# Designing a minibinder for a Lentisphaerota carrier domain

The target is a carrier domain-containing protein from Lentisphaerota: MENPTADQVKAWLLEEISAITGTDAKLIDPSHSLSQNGISSMGFVELLIGISREFKIELLNSELSASDVASIDAFAAKIARTGS

The starting design is a 68-residue minibinder: MKLSREERRKIRQEFSAEYLAKFLIKAAEANPDFFSEEDKRILYEAKEKLRKGESPQEVLKEFFEKNQ

A model of the two together, with the target as the first chain:
């Protein structure tokens, strides 16, 4: 998917985090960080690889700050900005 | 599209050690909450391998084995 909206990215992230953690996507709190929602170091790597495949972007080629991953909402916004 | 567990294993096997090391080091520097102190120690060793022009493959193998 190219040129995704932040809402489209958020929906994708919730489903992917659900698959990684085994948590129902509806129980994942998008205002919380990835680690607060149960993502470990390996889960974070899997997310970044999945993002590369799904949205055709390489987040490592962009600046990624602590605020960008402070919440799922912030992360979705960063991904959407990077892919537009 | 969602990644299956099998696809996740294949991705780890398909990326070069140099790419994965750089990726993980950047992630740990930006987002230390995802990484234990043991993870950070291992990634710091991988960073030194890259600085010396050496392959970080064996150091990363330790990382993936501890995080399975």
């Amino acid at each position: 998917m190219e040129n995704p909206t932040a809402d489209q990215v958020k929906a994708w992230l919730l489903e992917e985090i659900s698959a990684i953690t085994g948590t129902d996507a509806k129980l994942i709190d998008p205002s919380h960080s990835l680690s607060q929602n149960g993502i470990s170091s390996m889960g974070f790597v899997e997310l970044l690889i999945g993002i590369s495949r799904e949205f055709k972007i390489e987040l490592l080629n962009s600046e990624l700050s602590a605020s960008d991953v402070a919440s799922i909402d912030a992360f979705a916004a960063k991904i959407a900005r990077t892919g537009s | 599209m969602k990644l299956s567990r099998e696809e996740r294993r294949k991705i780890r096997q398909e990326f070069s050690a140099e790419y994965l090391a750089k990726f993980l080091i950047k992630a740990a520097e930006a987002n230390p909450d995802f990484f234990s102190e043991e993870d950070k120690r291992i990634l710091y060793e991988a960073k030194e391998k890259l600085r010396k022009g050496e392959s970080p493959q064996e150091v990363l193998k330790e990382f993936f084995e501890k995080n399975q």

The target site combines hydrophobic residues (M42, F44, V45, L48, I49, L60, L64, V69) with serines and the charged E16, E46, R53 and E58. All structures and effects on binding here are a prediction model's presumably sensible guesses, and none has been measured.

Each variant is made from, and compared with, the best design so far, called the parent sequence.

## 1. E14Q, K22D, N31D, D39E

Together, E14Q, K22D, N31D and D39E give a better predicted binder, which becomes the parent sequence. The starting design has no reliable placement on the target. Now loop residue D31 hydrogen-bonds to target S35, and E39 in helix 3 to target S41, while Q14 and D22 make little or no contact. No single change can take the credit.

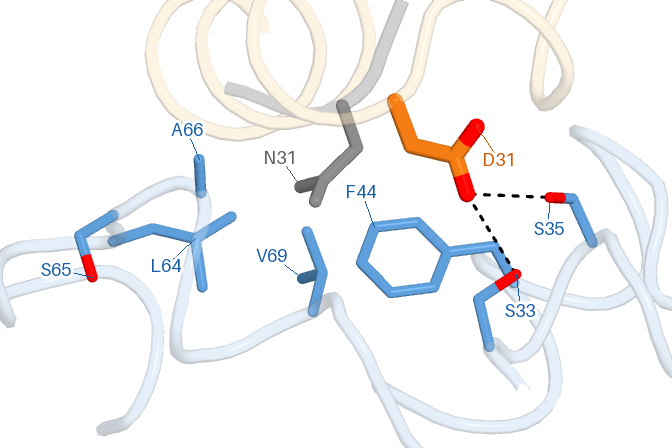
N31D near target S35, F44 and V69, with the old side chain gray, the new one orange and target residues blue. Here and below, any dashes link polar atoms that lie close in one sampled model; only those that persist from model to model count as bonds in the text.

## 2. L3R, F15H, F23L

With L3R, F15H and F23L, predicted affinity rises sharply, and all three are kept. The binder shifts position. In the N-terminal loop, leucine only rested against target E46, whereas arginine forms salt bridges with target E16 and E46. Loop residue 15 stays against target I49. In helix 2, residue 23 trades target F44, L59 and L64 for V45 and I49. Charge pairing and a better fit may both contribute.

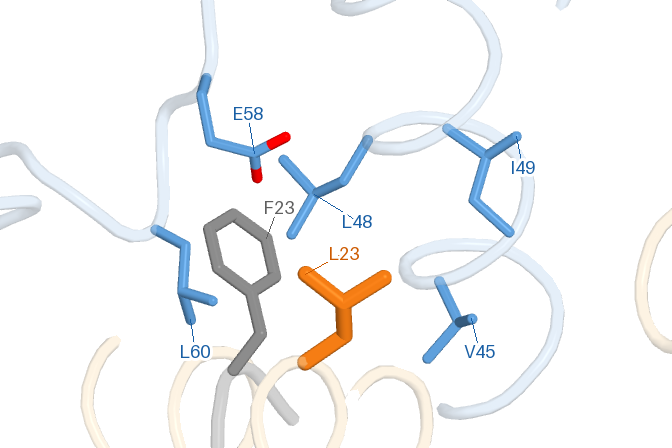
F23L among target V45, L48, I49 and L60, with the old binder overlaid on the new pose.

## 3. K26R, A27G, E39R, F63Y

Combining K26R, A27G, E39R and F63Y is computed to be very unfavorable. In helix 2, R26 keeps lysine's contacts, but G27 nearly loses the hold alanine had on target F44. Glycine also tends to destabilize helices, making it a plausible but unproven culprit.

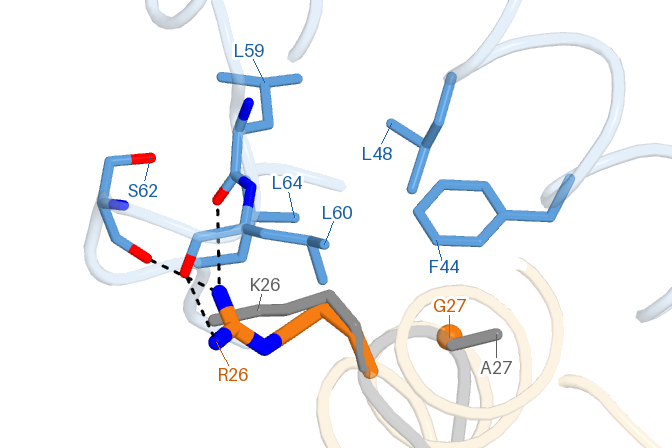
K26R and A27G beside target F44, L60, S62 and L64.

## 4. R3H, L24R, F35W, E39Q

The variant carrying R3H, L24R, F35W and E39Q is a much poorer predicted binder and cannot be placed reliably. Histidine probably cannot sustain R3's salt bridges, and R24 brings a charge to where helix 2 met target M42 and V45. Either could be responsible.

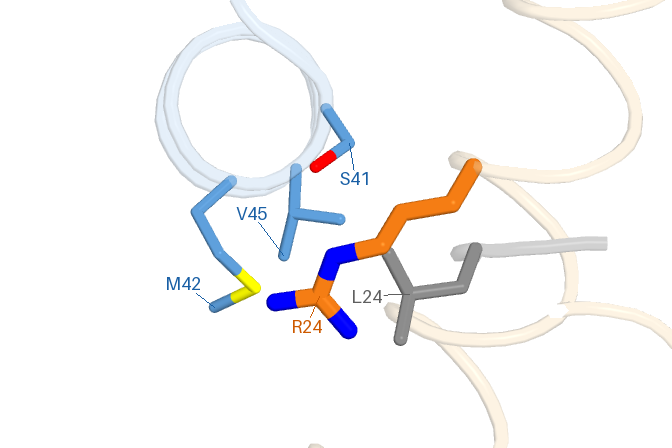
L24R overlaid on the earlier pose, near target S41, M42 and V45.

## 5. A27W

A27W, in helix 2, is predicted to be very harmful. Alanine touches only target F44, while tryptophan also reaches target L34, L48, L64, V69 and F75. However, binder L23 loses target V45 and I49, suggesting that the large ring gains contacts at its neighbor's expense.

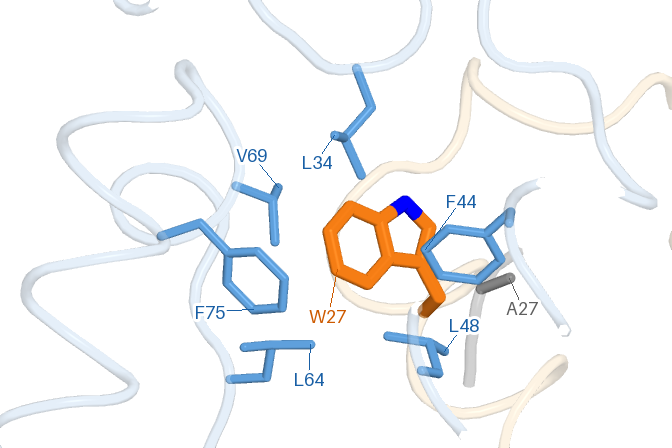
A27W among target L34, F44, L48, L64, V69 and F75.

## 6. L23W

Predicted affinity falls steeply with L23W. Tryptophan leaves target V45 and I49 for L59 and L64, sitting much as the original phenylalanine did. This part of the surface seems to suit leucine better than an aromatic ring.

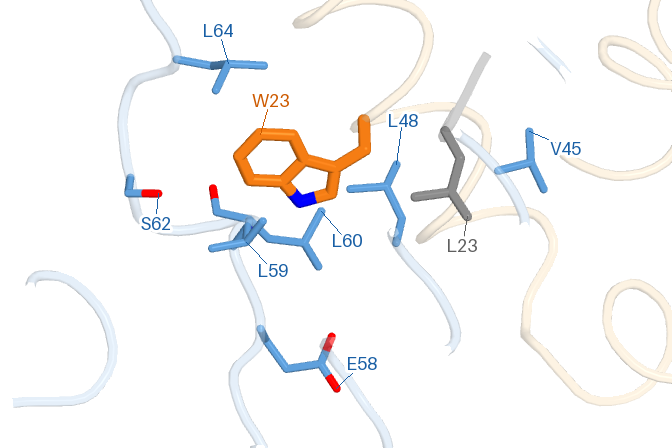
L23W with target V45, L48, L59, L60 and L64.

## 7. R12K, H15F, F35E

R12K, H15F and F35E make a poorer predicted binder. Each keeps its target partner (M42, I49 and S41, respectively), but binder F34 loses its backbone hydrogen bond to target S41. A disturbed loop around position 35 is one possible cause.

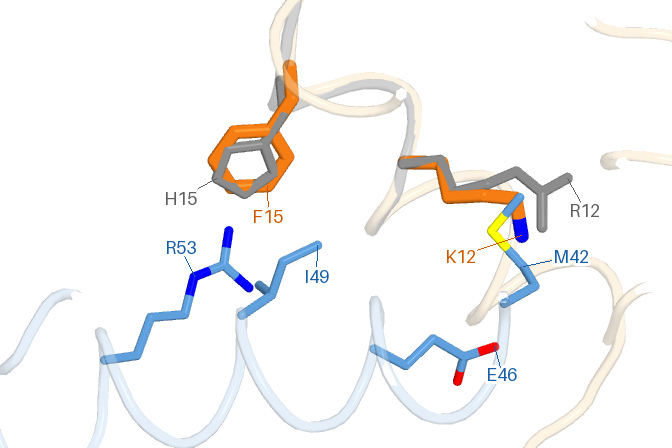
H15F and R12K near target M42, E46, I49 and R53.

## 8. Y19F

Y19F, which removes just a hydroxyl from helix 2, is computed to be strongly unfavorable. Tyrosine hydrogen-bonds to target E58 and lies against target L60, while phenylalanine merely grazes target I49. Other helix 2 contacts also disappear, so the hydroxyl probably helps position the helix.

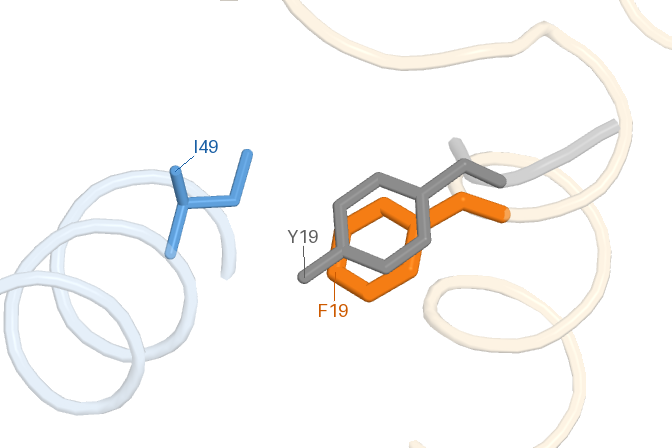
Y19F near target I49, with the old binder overlaid on the new pose.

## 9. R3K

R3K lowers predicted affinity. Despite keeping the charge, lysine loses the salt bridges to target E16 and E46 and the backbone hydrogen bond to target A19. Arginine's broad guanidinium group may be what lets it span both glutamates.

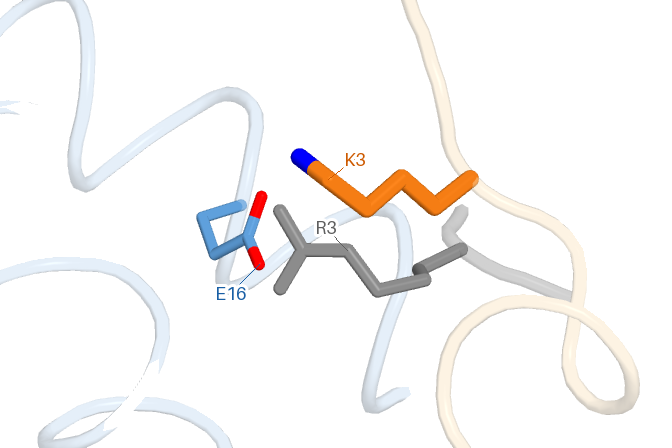
R3K near target E16, with the old binder overlaid on the new pose.

## 10. A30V

A30V is predicted to be helpful and joins the parent sequence. At the end of helix 2, valine touches target L64 and V69 just as alanine did, presumably filling that hydrophobic space more completely.

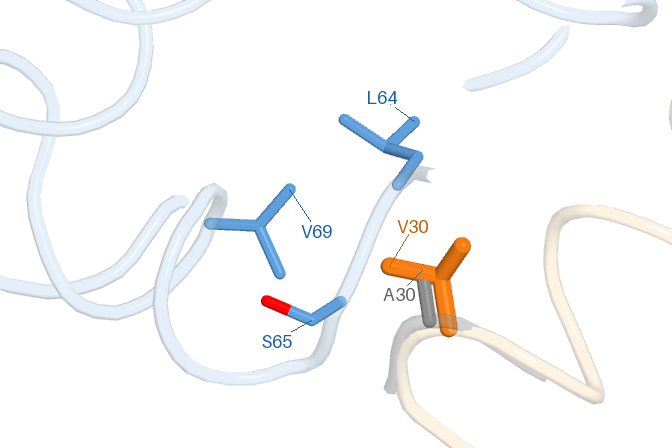
A30V beside target L64, S65 and V69.

## 11. F63I

In helix 4, F63I is computed to be unfavorable. Phenylalanine only brushes target S41 here, and isoleucine makes no lasting contact. Binder L24 and F34 both lose contacts, so the ring may support the interface indirectly.

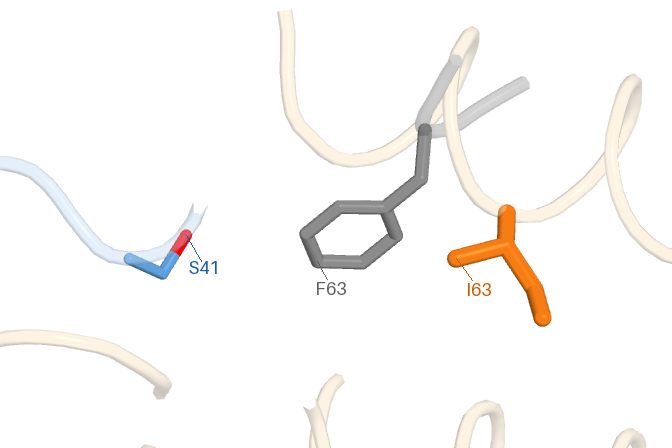
F63I near target S41.

## 12. K2R, R8Y, L24K, D31E

K2R, R8Y, L24K and D31E yield a far poorer predicted binder with no dependable pose. Tyrosine cannot reproduce the salt bridge from R8 in helix 1 to target E46, and lysine puts a charge in L24's largely hydrophobic spot. Their separate effects are unknown.

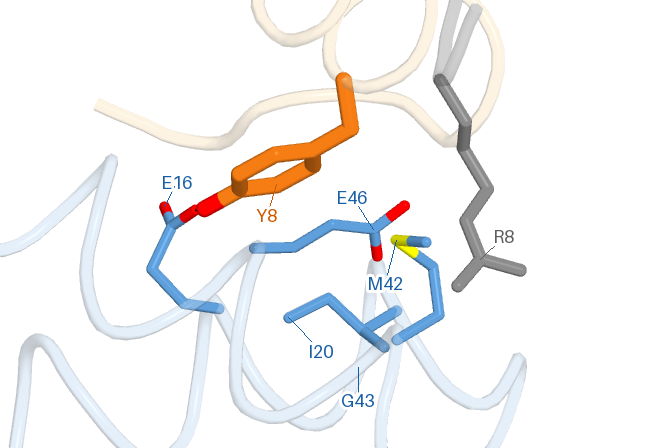
R8Y with target E16, I20, M42 and E46.

## 13. K2L

On its own, K2L is predicted to be highly damaging. Lysine lies against target T21 and G22, whereas leucine moves to target A19. Neighboring binder R3 loses its hold on target A19 and E46, suggesting that K2 keeps the N-terminal loop in register.

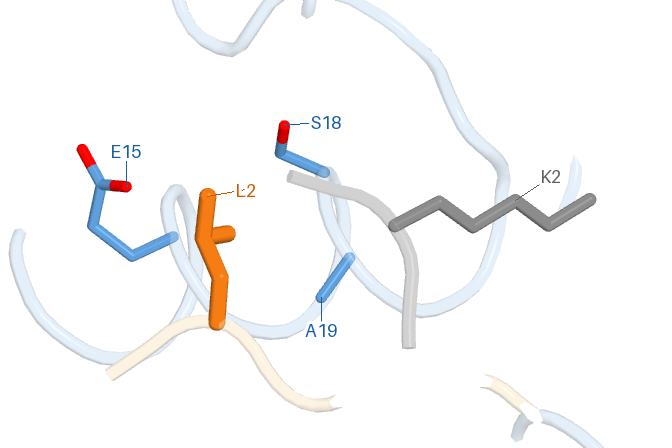
K2L near target E15, S18 and A19, with the old binder overlaid on the new pose.

## 14. L24Q

L24Q causes a large drop in predicted affinity. Leucine covers target S41, M42 and V45, of which glutamine retains only V45. A polar amide is probably a poor match for this mostly greasy patch.

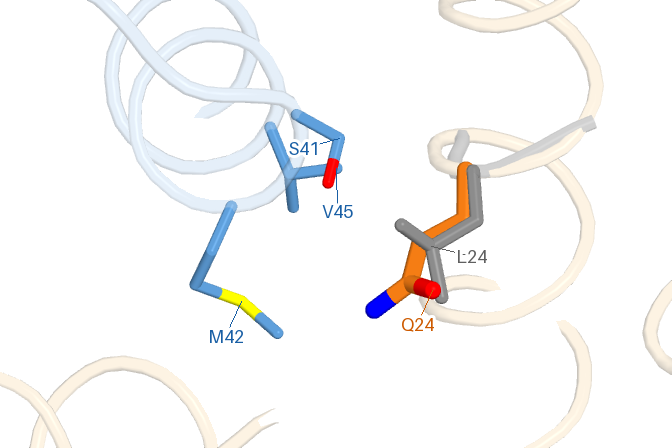
L24Q facing target S41, M42 and V45.

## 15. E39D

E39D is predicted to be harmless but brings no gain, so the parent sequence keeps E39. Glutamate only skims target S41, and the shorter aspartate has no stable partner, so there seems little to lose here.

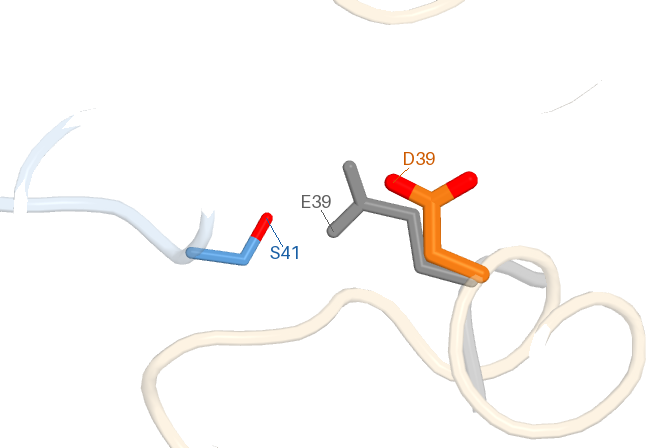
E39D near target S41.

## 16. L20F, L23R, E39V

With L20F, L23R and E39V, predicted affinity plunges and the binder's placement becomes uncertain. L20 and E39 had only marginal contacts, which points suspicion at the charge replacing L23 among target V45, L48, I49 and L60, though it is not tested alone.

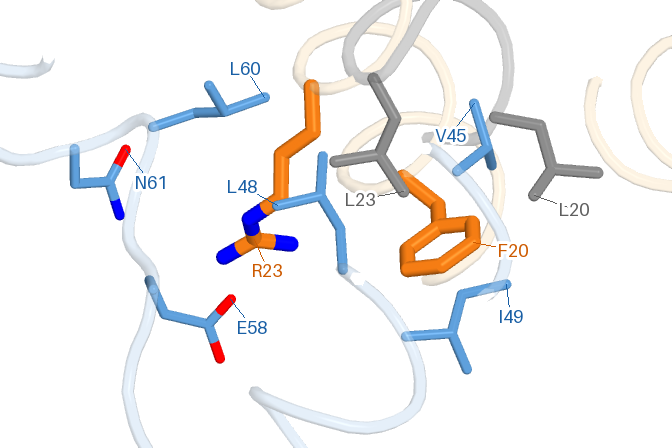
L23R and L20F near target V45, L48, I49 and L60.

## 17. R3V, H15Y, F35Y

The combination of R3V, H15Y and F35Y is computed to be highly unfavorable. Valine cannot form R3's salt bridges, Y15 lacks histidine's hydrogen bond to target R53, and Y35 still touches target S41. The lost polar interactions are a likely cause.

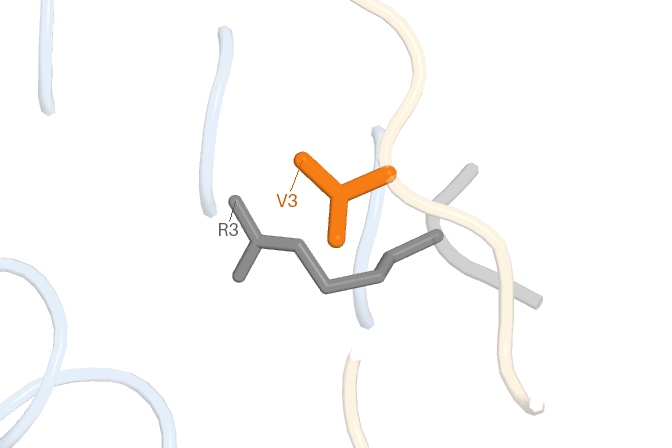
R3V with the old binder overlaid on the new pose and no target residue close enough to draw.

## 18. L24M

L24M makes a much poorer predicted binder. Methionine keeps target M42 and V45 but loses S41, a small difference that hardly explains so large an effect. Taken with L24Q, it suggests that leucine's branched shape matters as well as its hydrophobicity.

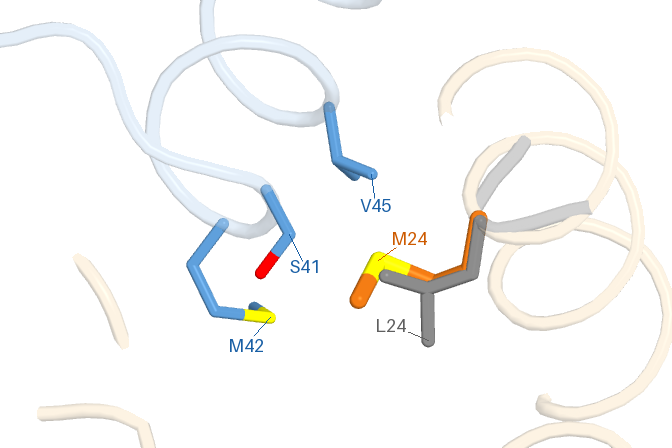
L24M facing target S41, M42 and V45.

## 19. N67W

Predicted affinity rises with N67W, and the change is kept. In the C-terminal loop, asparagine touched only target M42. Tryptophan retains that contact and also lies against and hydrogen-bonds to target E46. Its indole offers both a hydrophobic face and an NH donor, which seems to suit this mixed surface.

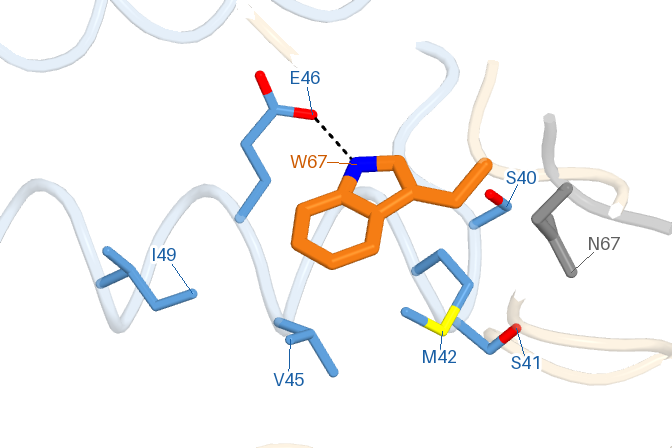
N67W near target M42, V45 and E46.

## What this target wants from a binder

The best design overall is variant 19: MKRSREERRKIRQQHSAEYLADLLIKAAEVDPDFFSEEEKRILYEAKEKLRKGESPQEVLKEFFEKWQ

It carries L3R, E14Q, F15H, K22D, F23L, A30V, N31D, D39E and N67W, and is a far better predicted binder than the start, with a confidently modelled interface.

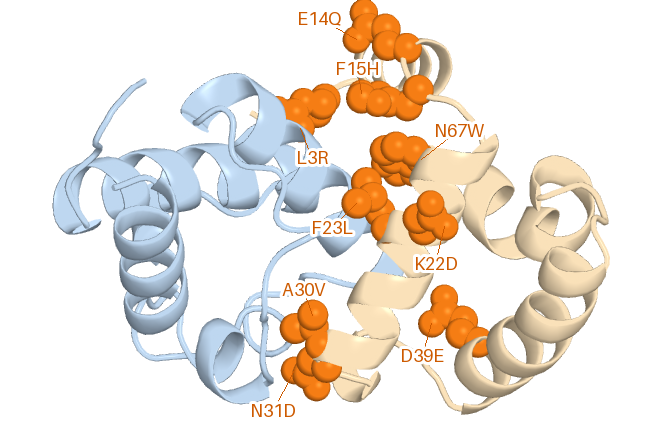
The final complex, with the target pale blue, the binder pale orange and side chains that differ from the start as orange spheres.

The predictions favor closely fitted hydrophobic side chains along binder helix 2: L23 against target V45, L48, I49 and L60; L24 against target M42 and V45; a small alanine at 27 against target F44; and V30 against target L64 and V69. Binder F34 extends this surface around target F44, while binder F63, F64 and W67 gather at target M42.

Around that core, they favor specific polar groups: binder Y19's hydroxyl for target E58, arginine at 3 for target E16 and E46, and lysine at 2 beside target T21 and G22. Binder R8 also pairs with target E46, and binder Q14 and H15 with target R53, though these are never changed alone.

The predictions argue against bulky rings at binder positions 23 and 27 and, less directly, against charges at 23 and 24. Even conservative swaps such as Y19F, R3K and L24M cost predicted affinity, and extra contacts seem of little use when they dislodge the helix 2 core.